# Review of an antibody Fv designed against a Cellulomonas DUF1876 protein

The target, a DUF1876 domain-containing protein from Cellulomonas, or possibly one domain of it: MSHPWDVTVYLVETPDAARGPLTQAHAVLASADGTTLDGYGRARVPGETDDTTARHALAVAGALRDLARRLTLEAGERSGLEREELATAC

The starting Fv: VH: EVQLLESGGGLEQPGGSLRLSCVVSGFTVNKANMNWVRQAPGKGLEWVAIIILLGTNTYHADSVKGRFTISRDDSKNTLFLQMNNLRAEDTAVYYCTTLGVPTPFLENGFWGQGTLVTVSS VL: DIVMTQSPLSLPVSPGEPASISCRSTQSLLFSNNNYLDWYLQKPGQSPQLLIYLADERASGVPDRFSGSGSGTYFTLKISRVEAEDFGVYYCVQTFEYPYTFGQGTKLEIK

Structure prediction before any mutation:
């Protein structure tokens, strides 16, 4: 029997004339037991090139890494692992 | 327009109970990480509890753990804080808020106007 | 728990002058290019309102005279020219890990 864990990543693009466009990513994990966690990422890629794909990828990657951080902390809370041990697991 | 409206505060004796409500409009309550934050008279802000978007998992500050329970009724778009075994140090204005990093689907950092809870004998 | 320490606790400023408020944390709030540090303003008699999130992003509707900077354990909120509506108590808050914790507040007041 499989127990799917779903991750959905939402993206928002915000223009900014002074600092360049900002892409924000919000990753949401829903586990089969009703537990949810979320993680956030963002990216600015300055310049005149067509960098939208790179900016999206960086923001998404950041959100997924942040979500993994929160998931690792959650697992450590349940098992009683020390912070140093959690850091090596990541 | 986003609005968070708290109610249910009042005067209670130590050991008593209160249930706070926060009616949410302008977004769906399970689409944000909903928090309670309190402020004792003349003091700073203290985080109390959070319920995570779309899920049922919750986290509480150690000072209220076992006594307070955050919950959400999605059909009424309402956040709750059940407060049991009240103590004098629970006296504060209680805010519901979307404290945390903003989501792409709502304005971040929204706070209600607060509801006062006074615990005295 | 992560302790947040604000400086100064009271900041008298005349309208039109700049202001700068700092916030230190006992551990890094940085992960994967995000600093989980937000700034709020609580005006007299009002609930807090968000100014800056993730250390340096202005919230919707916040004037560009407000800016946030810093990384890791040290963060700064700057107001380039203080307006009458800017007076109140400023709080930093970390949302890096539970429990979420606030600084003790900086009261920006008329000189």

The site spans target strands, nearby loops and a helical surface. VH initially meets the strands around Tyr10, His26 and Gly34 to Tyr40, while VL reaches Arg19, Arg42, Arg44 and the helical residues Arg65, Asp66 and Arg69. Binder residues are labelled VH or VL and numbered sequentially along each chain; unlabelled residues are the target's.

All structures and outcomes come from a computational model and its scoring of the interface, without experimental verification. Each mutant is built on and compared with the reference, the best design so far.

## 1. VL 54 and 56

Asparagine goes in place of both VL Leu54 and VL Asp56, in CDR-L2. The leucine rests on Arg42 and hydrogen-bonds to it through the backbone; the aspartate salt-bridges to Arg42 and makes a backbone bond to Arg19.

The score is essentially unchanged, and the reference stays. VL Asn54 still lies against Arg42 and VL Asn56 hydrogen-bonds to it, so neutral polar contacts may suffice here.

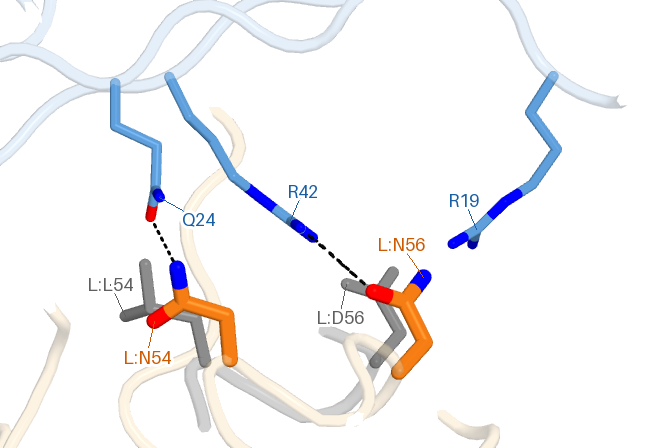
Asparagines at VL 54 and 56 near Arg19, Gln24 and Arg42, with old side chains gray, new ones orange and target residues blue. The close-ups each come from a single predicted structure, whose polar contacts are dashed; the text goes by what most predictions agree on, which may be fewer bonds.

## 2. VH 54 and 55

This mutant has methionine in place of VH Leu54 and lysine in place of VH Gly55. Both CDR-H2 residues only graze the target, near Thr36.

Binding is predicted to be impaired, and the pair is dropped. The model finds no reliable placement, leaving no contacts to interpret. The loop may need glycine's small size or backbone freedom.

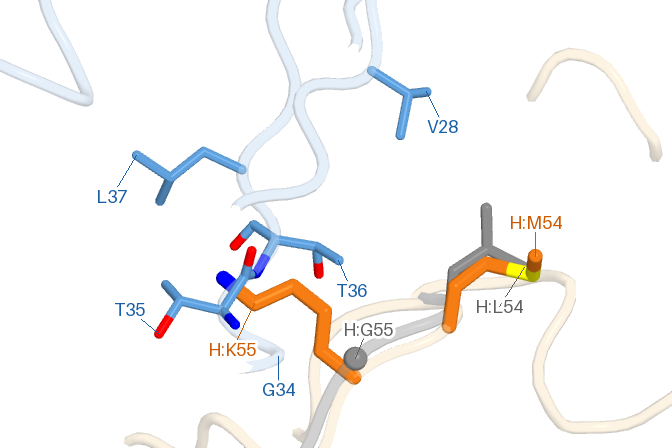
VH Met54 and VH Lys55, laid onto the earlier pose, near Val28, Gly34 and Thr36.

## 3. VH 52, VL 27 and VL 31

Lysine goes in place of VH Ile52, which lies against Thr36, and arginine in place of VL Gln27, which skims Arg83. Asparagine replaces VL Phe31, a CDR-L1 residue resting on Arg65, Asp66 and Arg69.

The modelled interface improves, and this becomes the reference. VH Lys52 salt-bridges to Asp38, while VL Asn31 hydrogen-bonds to Asp66 and still touches Arg69. Giving both aspartates polar partners plausibly explains the gain. VL Arg27 sits against the similarly charged Arg83, a less obvious benefit.

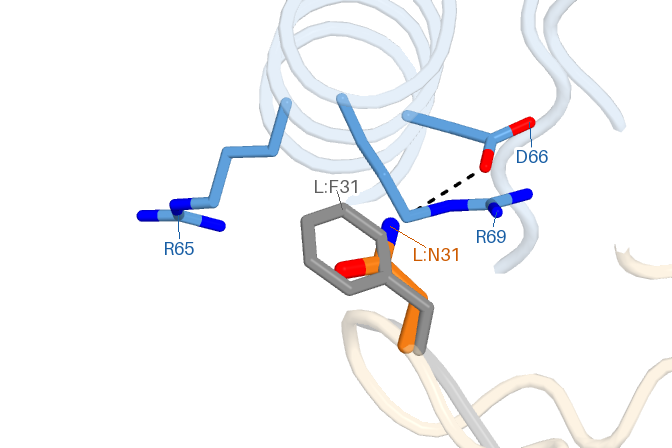
Asparagine in place of VL Phe31, beside Arg65, Asp66 and Arg69.

## 4. VH 57 and VL 36

Aspartate goes in place of VH Asn57, which touches Thr35 and hydrogen-bonds to the Thr36 backbone. Arginine goes in place of VL Tyr36, which lies on Asp66 and hydrogen-bonds to it.

The result is a large predicted loss, so neither is kept. VH Asp57 loses its hold, and neighbouring backbone bonds to Gly34 and Thr36 disappear. VL Arg36 salt-bridges to Asp66 but approaches Arg69 and Arg70. Both the loosened loop and charge repulsion could contribute.

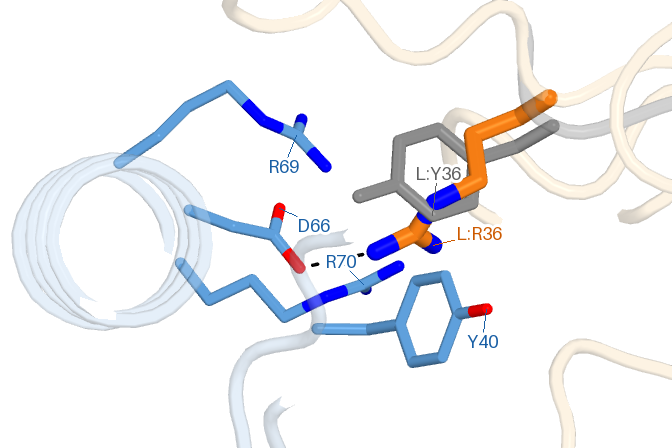
Arginine in place of VL Tyr36, with Tyr40, Asp66, Arg69 and Arg70.

## 5. VH 52 and 55

The substitutions are glutamine in place of VH Lys52, the salt-bridge partner of Asp38, and tyrosine in place of VH Gly55, whose backbone bonds to Thr36.

By the model, this mutant is far less likely to bind, and it is discarded. Its position on the target is uncertain. Removing the charge, crowding the loop, or both may be responsible.

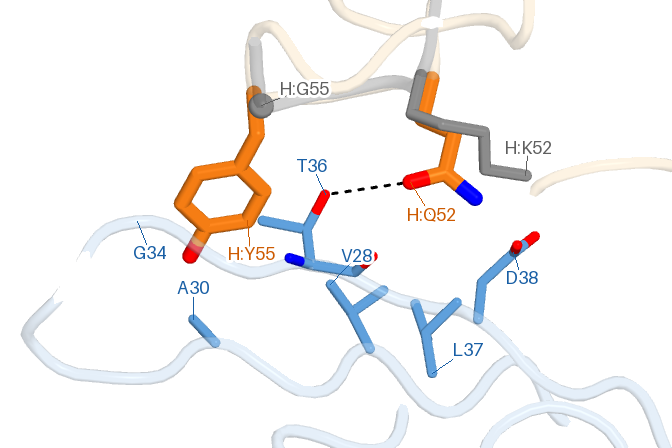
VH Gln52 and VH Tyr55, shown with Gly34, Thr36 and Asp38.

## 6. VH 55, VL 36 and VL 96

Leucine goes in place of VH Gly55, beside Thr36, and histidine in place of VL Tyr36, on Asp66. Valine replaces VL Phe96 in CDR-L3, which rests on Arg69 and makes backbone bonds to Arg69 and Arg70.

The mutant is much inferior by the score, and the reference stands. Again no dependable complex emerges. Suspicion falls on replacing the glycine, though the VL substitutions may contribute.

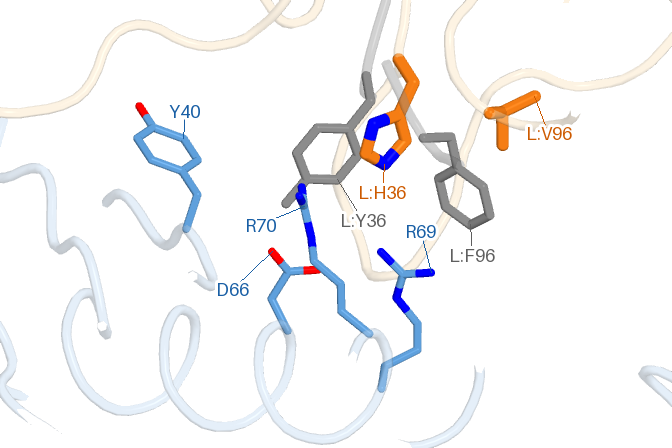
VL His36 and VL Val96, shown with Tyr40, Asp66, Arg69 and Arg70.

## 7. VL 36 and 57

Here tryptophan goes in place of VL Tyr36, the partner of Asp66. Tyrosine goes in place of VL Glu57, which salt-bridges to Arg19, Arg42 and Arg44.

Predicted binding hardly moves, and the reference is retained. VL Trp36 lies against Tyr40 and Asp66; VL Tyr57 covers Leu22 and Arg42 and hydrogen-bonds to the latter. Added packing, including some from VH Val101, may offset the lost polar contacts.

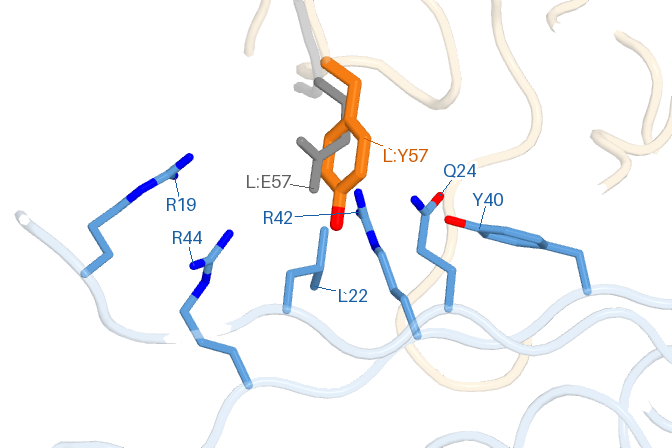
Tyrosine in place of VL Glu57, among Arg19, Leu22, Arg42 and Arg44.

## 8. VH 105 and VL 96

Tryptophan goes in place of VH Phe105, the CDR-H3 residue on Tyr10, and methionine in place of VL Phe96, against Arg69.

A predicted gain makes this the reference. VH Trp105 stays on Tyr10, while VL Met96 leaves Arg69 but keeps its backbone bond to Arg70. CDR-L1 gains contacts with Asp66 and Arg70 as CDR-H2 loses some with Thr36. The broader ring or a closer fit to the helix could explain the gain.

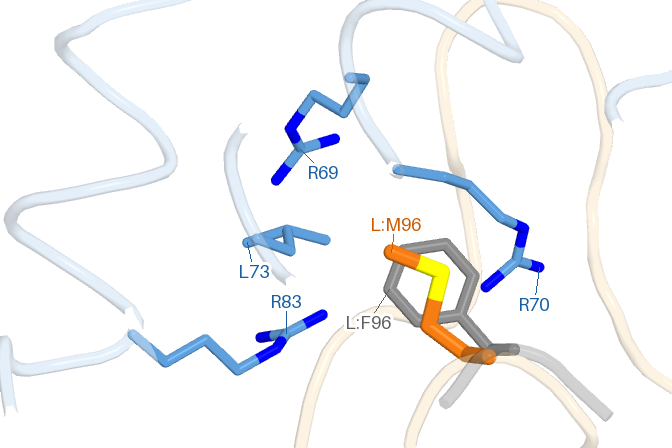
Methionine in place of VL Phe96, near Arg69, Arg70 and Leu73.

## 9. VH 53 and 103

Isoleucine goes in place of VH Leu53, which touches Val28 and Asp38 and makes a backbone bond to Thr36. Serine goes in place of VH Thr103, which rests on His26.

This mutant is superior by the score, and both substitutions are carried forward. VH Ile53 keeps the same partners, and VH Ser103 only brushes His26. The contacts do not explain the improvement.

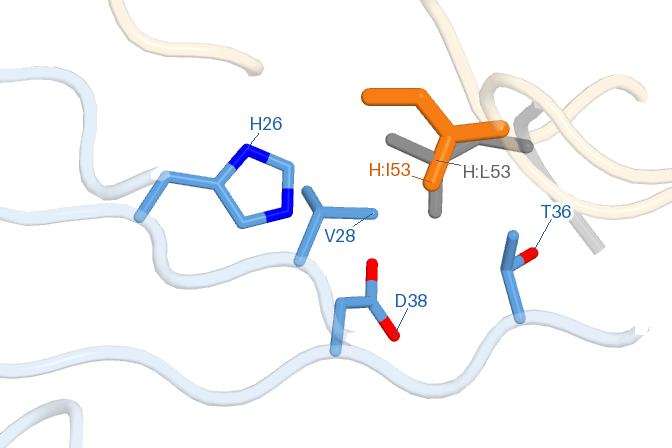
Isoleucine in place of VH Leu53, with Val28, Thr36 and Asp38.

## 10. VL 54 and 57

This mutant carries tryptophan in place of VL Leu54, on Arg42, and glutamine in place of VL Glu57, which engages Arg19, Arg42 and Arg44.

The modelled interface deteriorates, so both are dropped. VL Trp54 spreads across Gln24, Tyr40 and Arg42, while VL Gln57 touches Leu22 and hydrogen-bonds to Arg44. This packing apparently fails to repay the lost salt bridges, and VL Asn34 also releases Asp66.

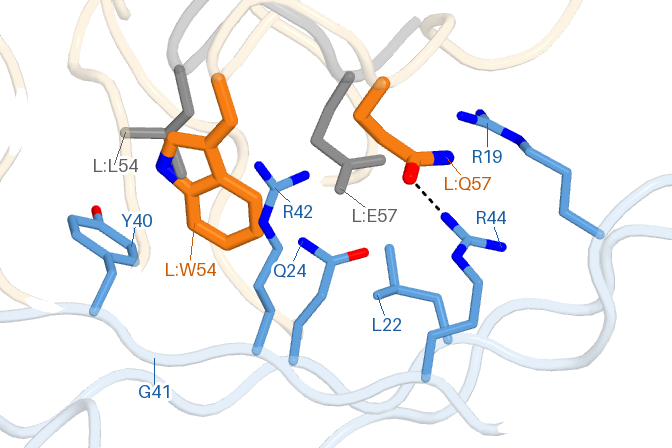
VL Trp54 and VL Gln57, with Gln24, Tyr40, Arg42 and Arg44.

## 11. VL 31, 54 and 57

Glutamine goes in place of VL Asn31, which hydrogen-bonds to the side chain and backbone of Asp66. Tyrosines go in place of VL Leu54 and VL Glu57, both against Arg42.

The substitutions are predicted to impair binding severely and are not retained. VL Gln31 touches only Arg69. Both rings lie on Arg42, but the salt bridges from VL 56 and 57 vanish. Since VL Tyr57 was tolerated in mutant 7, the longer amide or the paired rings are likelier causes.

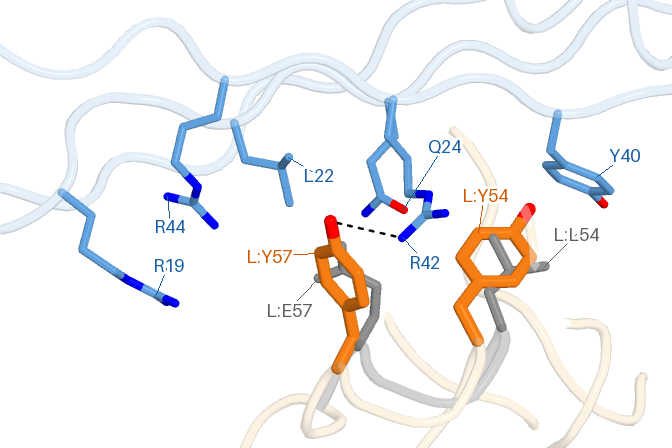
Tyrosines at VL 54 and 57, near Leu22, Tyr40 and Arg42.

## 12. VH 33 and VL 56

Glycine goes in place of VH Asn33, which hydrogen-bonds to Asp38 from CDR-H1. Serine goes in place of VL Asp56, which salt-bridges to Arg42.

A large predicted loss leaves the reference unchanged. VH Gly33 makes no consistent contact, and VL Ser56 scarcely reaches Arg42. Because mutant 1 tolerated a neutral residue at VL 56, the cost may lie in serine's shorter reach or the missing bond to Asp38.

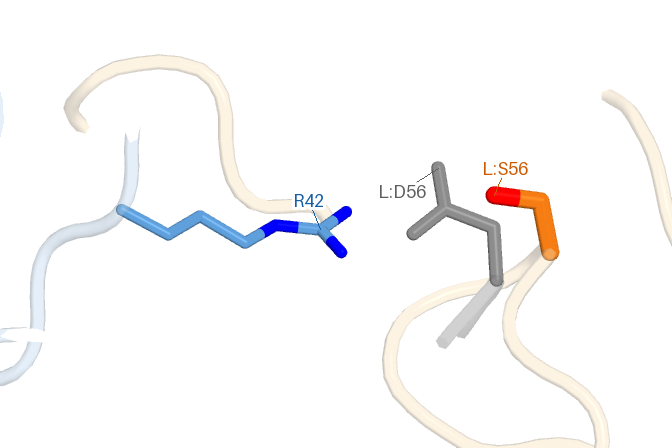
Serine in place of VL Asp56, beside Arg42.

## 13. VH 52 and VL 31

Two starting residues return: isoleucine in place of VH Lys52, paired with Asp38, and phenylalanine in place of VL Asn31, bonded to Asp66.

The modelled interface deteriorates sharply, and the reversal is rejected. The restored residues regain their original packing but cannot bond to the aspartates. With VL Arg27 still present, this supports the importance of the polar pair from mutant 3, without separating its members.

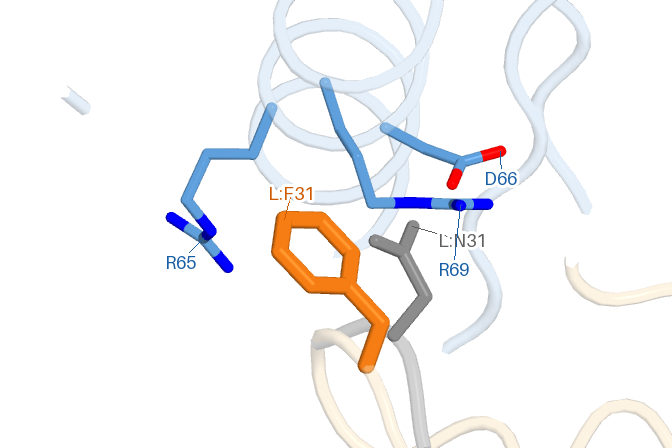
Phenylalanine in place of VL Asn31 near Arg65, Asp66 and Arg69, with the old binder laid onto the new pose.

## 14. VH 102 and VL 36

Isoleucine goes in place of VH Pro102, which grazes Tyr40. Histidine goes in place of VL Tyr36, now nestled against Tyr40, Asp66 and Arg70 and hydrogen-bonded to Asp66.

The mutant is less likely to bind, by the model, and is set aside. VH Ile102 remains peripheral. VL His36 hydrogen-bonds to Asp66 and Arg70 but loses the packing, and its neighbours shed contacts with Asp66. The smaller ring may underfill the space, although losing proline could also alter CDR-H3.

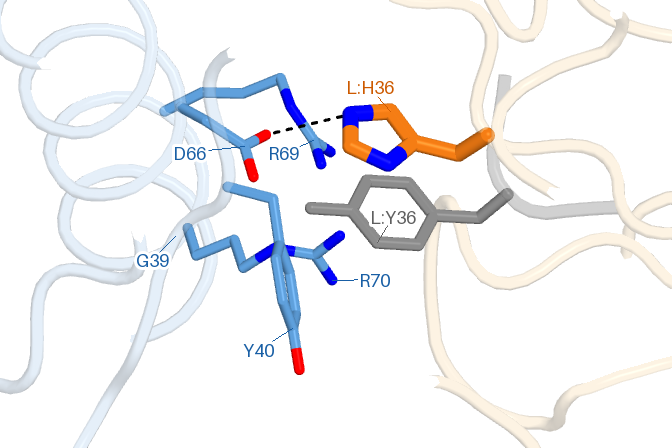
Histidine in place of VL Tyr36, with Tyr40, Asp66 and Arg70.

## 15. VL 31 and 36

Aspartate goes in place of VL Asn31 and alanine in place of VL Tyr36. Both outgoing residues hydrogen-bond to Asp66.

This pair is inferior by the score and is not adopted. VL Asp31 salt-bridges to Arg69 but brings negative charge close to Asp66, and VL Ala36 barely reaches Arg70. Repulsion and lost packing probably outweigh the new bridge.

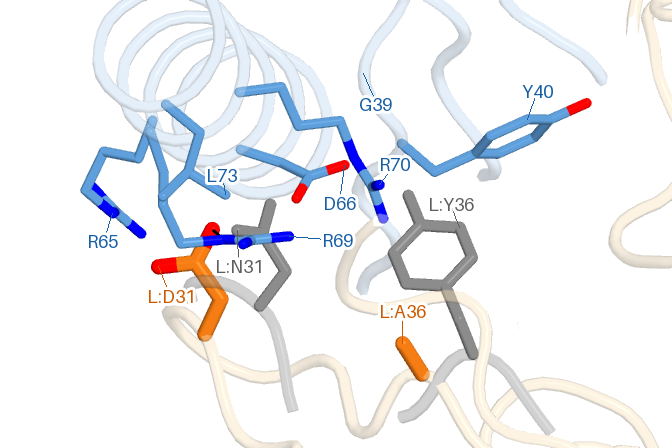
VL Asp31 and VL Ala36, with Tyr40, Asp66, Arg69 and Arg70.

## 16. VH 55 and VL 57

Leucine goes in place of both VH Gly55, lightly touching Gly34 and Thr36, and VL Glu57, paired with the arginine cluster around Arg42.

Predicted binding falls steeply, and the reference remains. The model cannot place this mutant with confidence, as with every replacement of VH Gly55 so far. Putting a hydrocarbon where the arginines had a counter-charge may add to the cost.

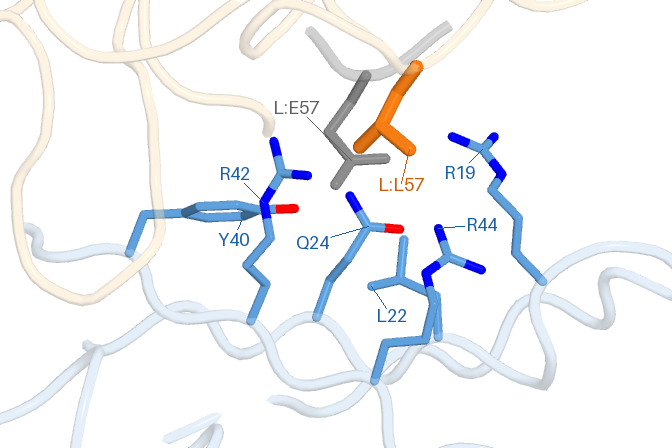
Leucine in place of VL Glu57, shown with Arg19, Arg42 and Arg44.

## 17. VH 56 and VL 56

Isoleucine goes in place of VH Thr56, which hydrogen-bonds to the Gly34 backbone. Asparagine goes in place of VL Asp56, the salt-bridge partner of Arg42.

The mutant is level with the reference by the score and does not replace it. VH Ile56 keeps the backbone-to-backbone bond and rests on Gly34, so the hydroxyl seems dispensable. VL Asn56 hydrogen-bonds to Arg42 and, through its backbone, to Arg19.

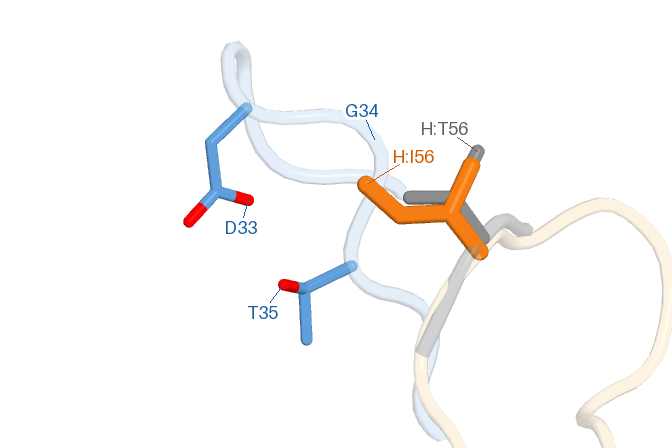
Isoleucine in place of VH Thr56, near Asp33, Gly34 and Thr35.

## The resulting design

Mutant 9 is the best overall, far superior to the start by the score and with a confidently predicted interface. It carries VH Lys52, Ile53, Ser103 and Trp105, together with VL Arg27, Asn31 and Met96.

Its sequence: VH: EVQLLESGGGLEQPGGSLRLSCVVSGFTVNKANMNWVRQAPGKGLEWVAIIKILGTNTYHADSVKGRFTISRDDSKNTLFLQMNNLRAEDTAVYYCTTLGVPSPWLENGFWGQGTLVTVSS VL: DIVMTQSPLSLPVSPGEPASISCRSTRSLLNSNNNYLDWYLQKPGQSPQLLIYLADERASGVPDRFSGSGSGTYFTLKISRVEAEDFGVYYCVQTMEYPYTFGQGTKLEIK

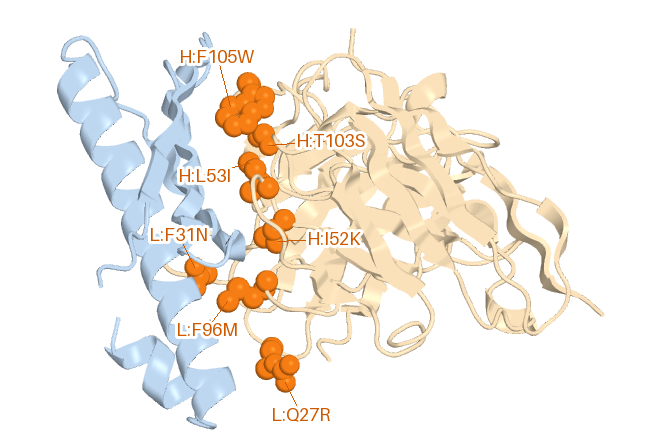
The final complex, with the target pale blue, the binder pale orange and side chains that differ from the start as orange spheres.

## What the target wants

Because substitutions came in groups, preferences at single positions are inferences. The predictions favor polar partners for two target aspartates: VH Lys52 and VH Asn33 for Asp38, and VL Asn31 for Asp66, supported by a large aromatic residue at VL 36. They also favor keeping VH Gly55 and VH Asn57 where CDR-H2 bonds to the strand around Gly34 to Thr36.

Nonpolar packing comes from VH Ile53 on Val28, VH Val101 on Tyr40, and VH Pro104 and VH Trp105 on Tyr10. VL Met96 is favored alongside that tryptophan. The cluster of Arg19, Arg42 and Arg44 suits VL Glu57, though tyrosine can be tolerated, with aspartate or asparagine at VL 56.

The predictions argue against any side chain at VH 55, bulky rings at VL 54 combined with loss of VL Glu57, and small residues at VL 36. Charges placed near Asp66 also warrant caution, since its arginine neighbours mean that either sign can meet a like charge.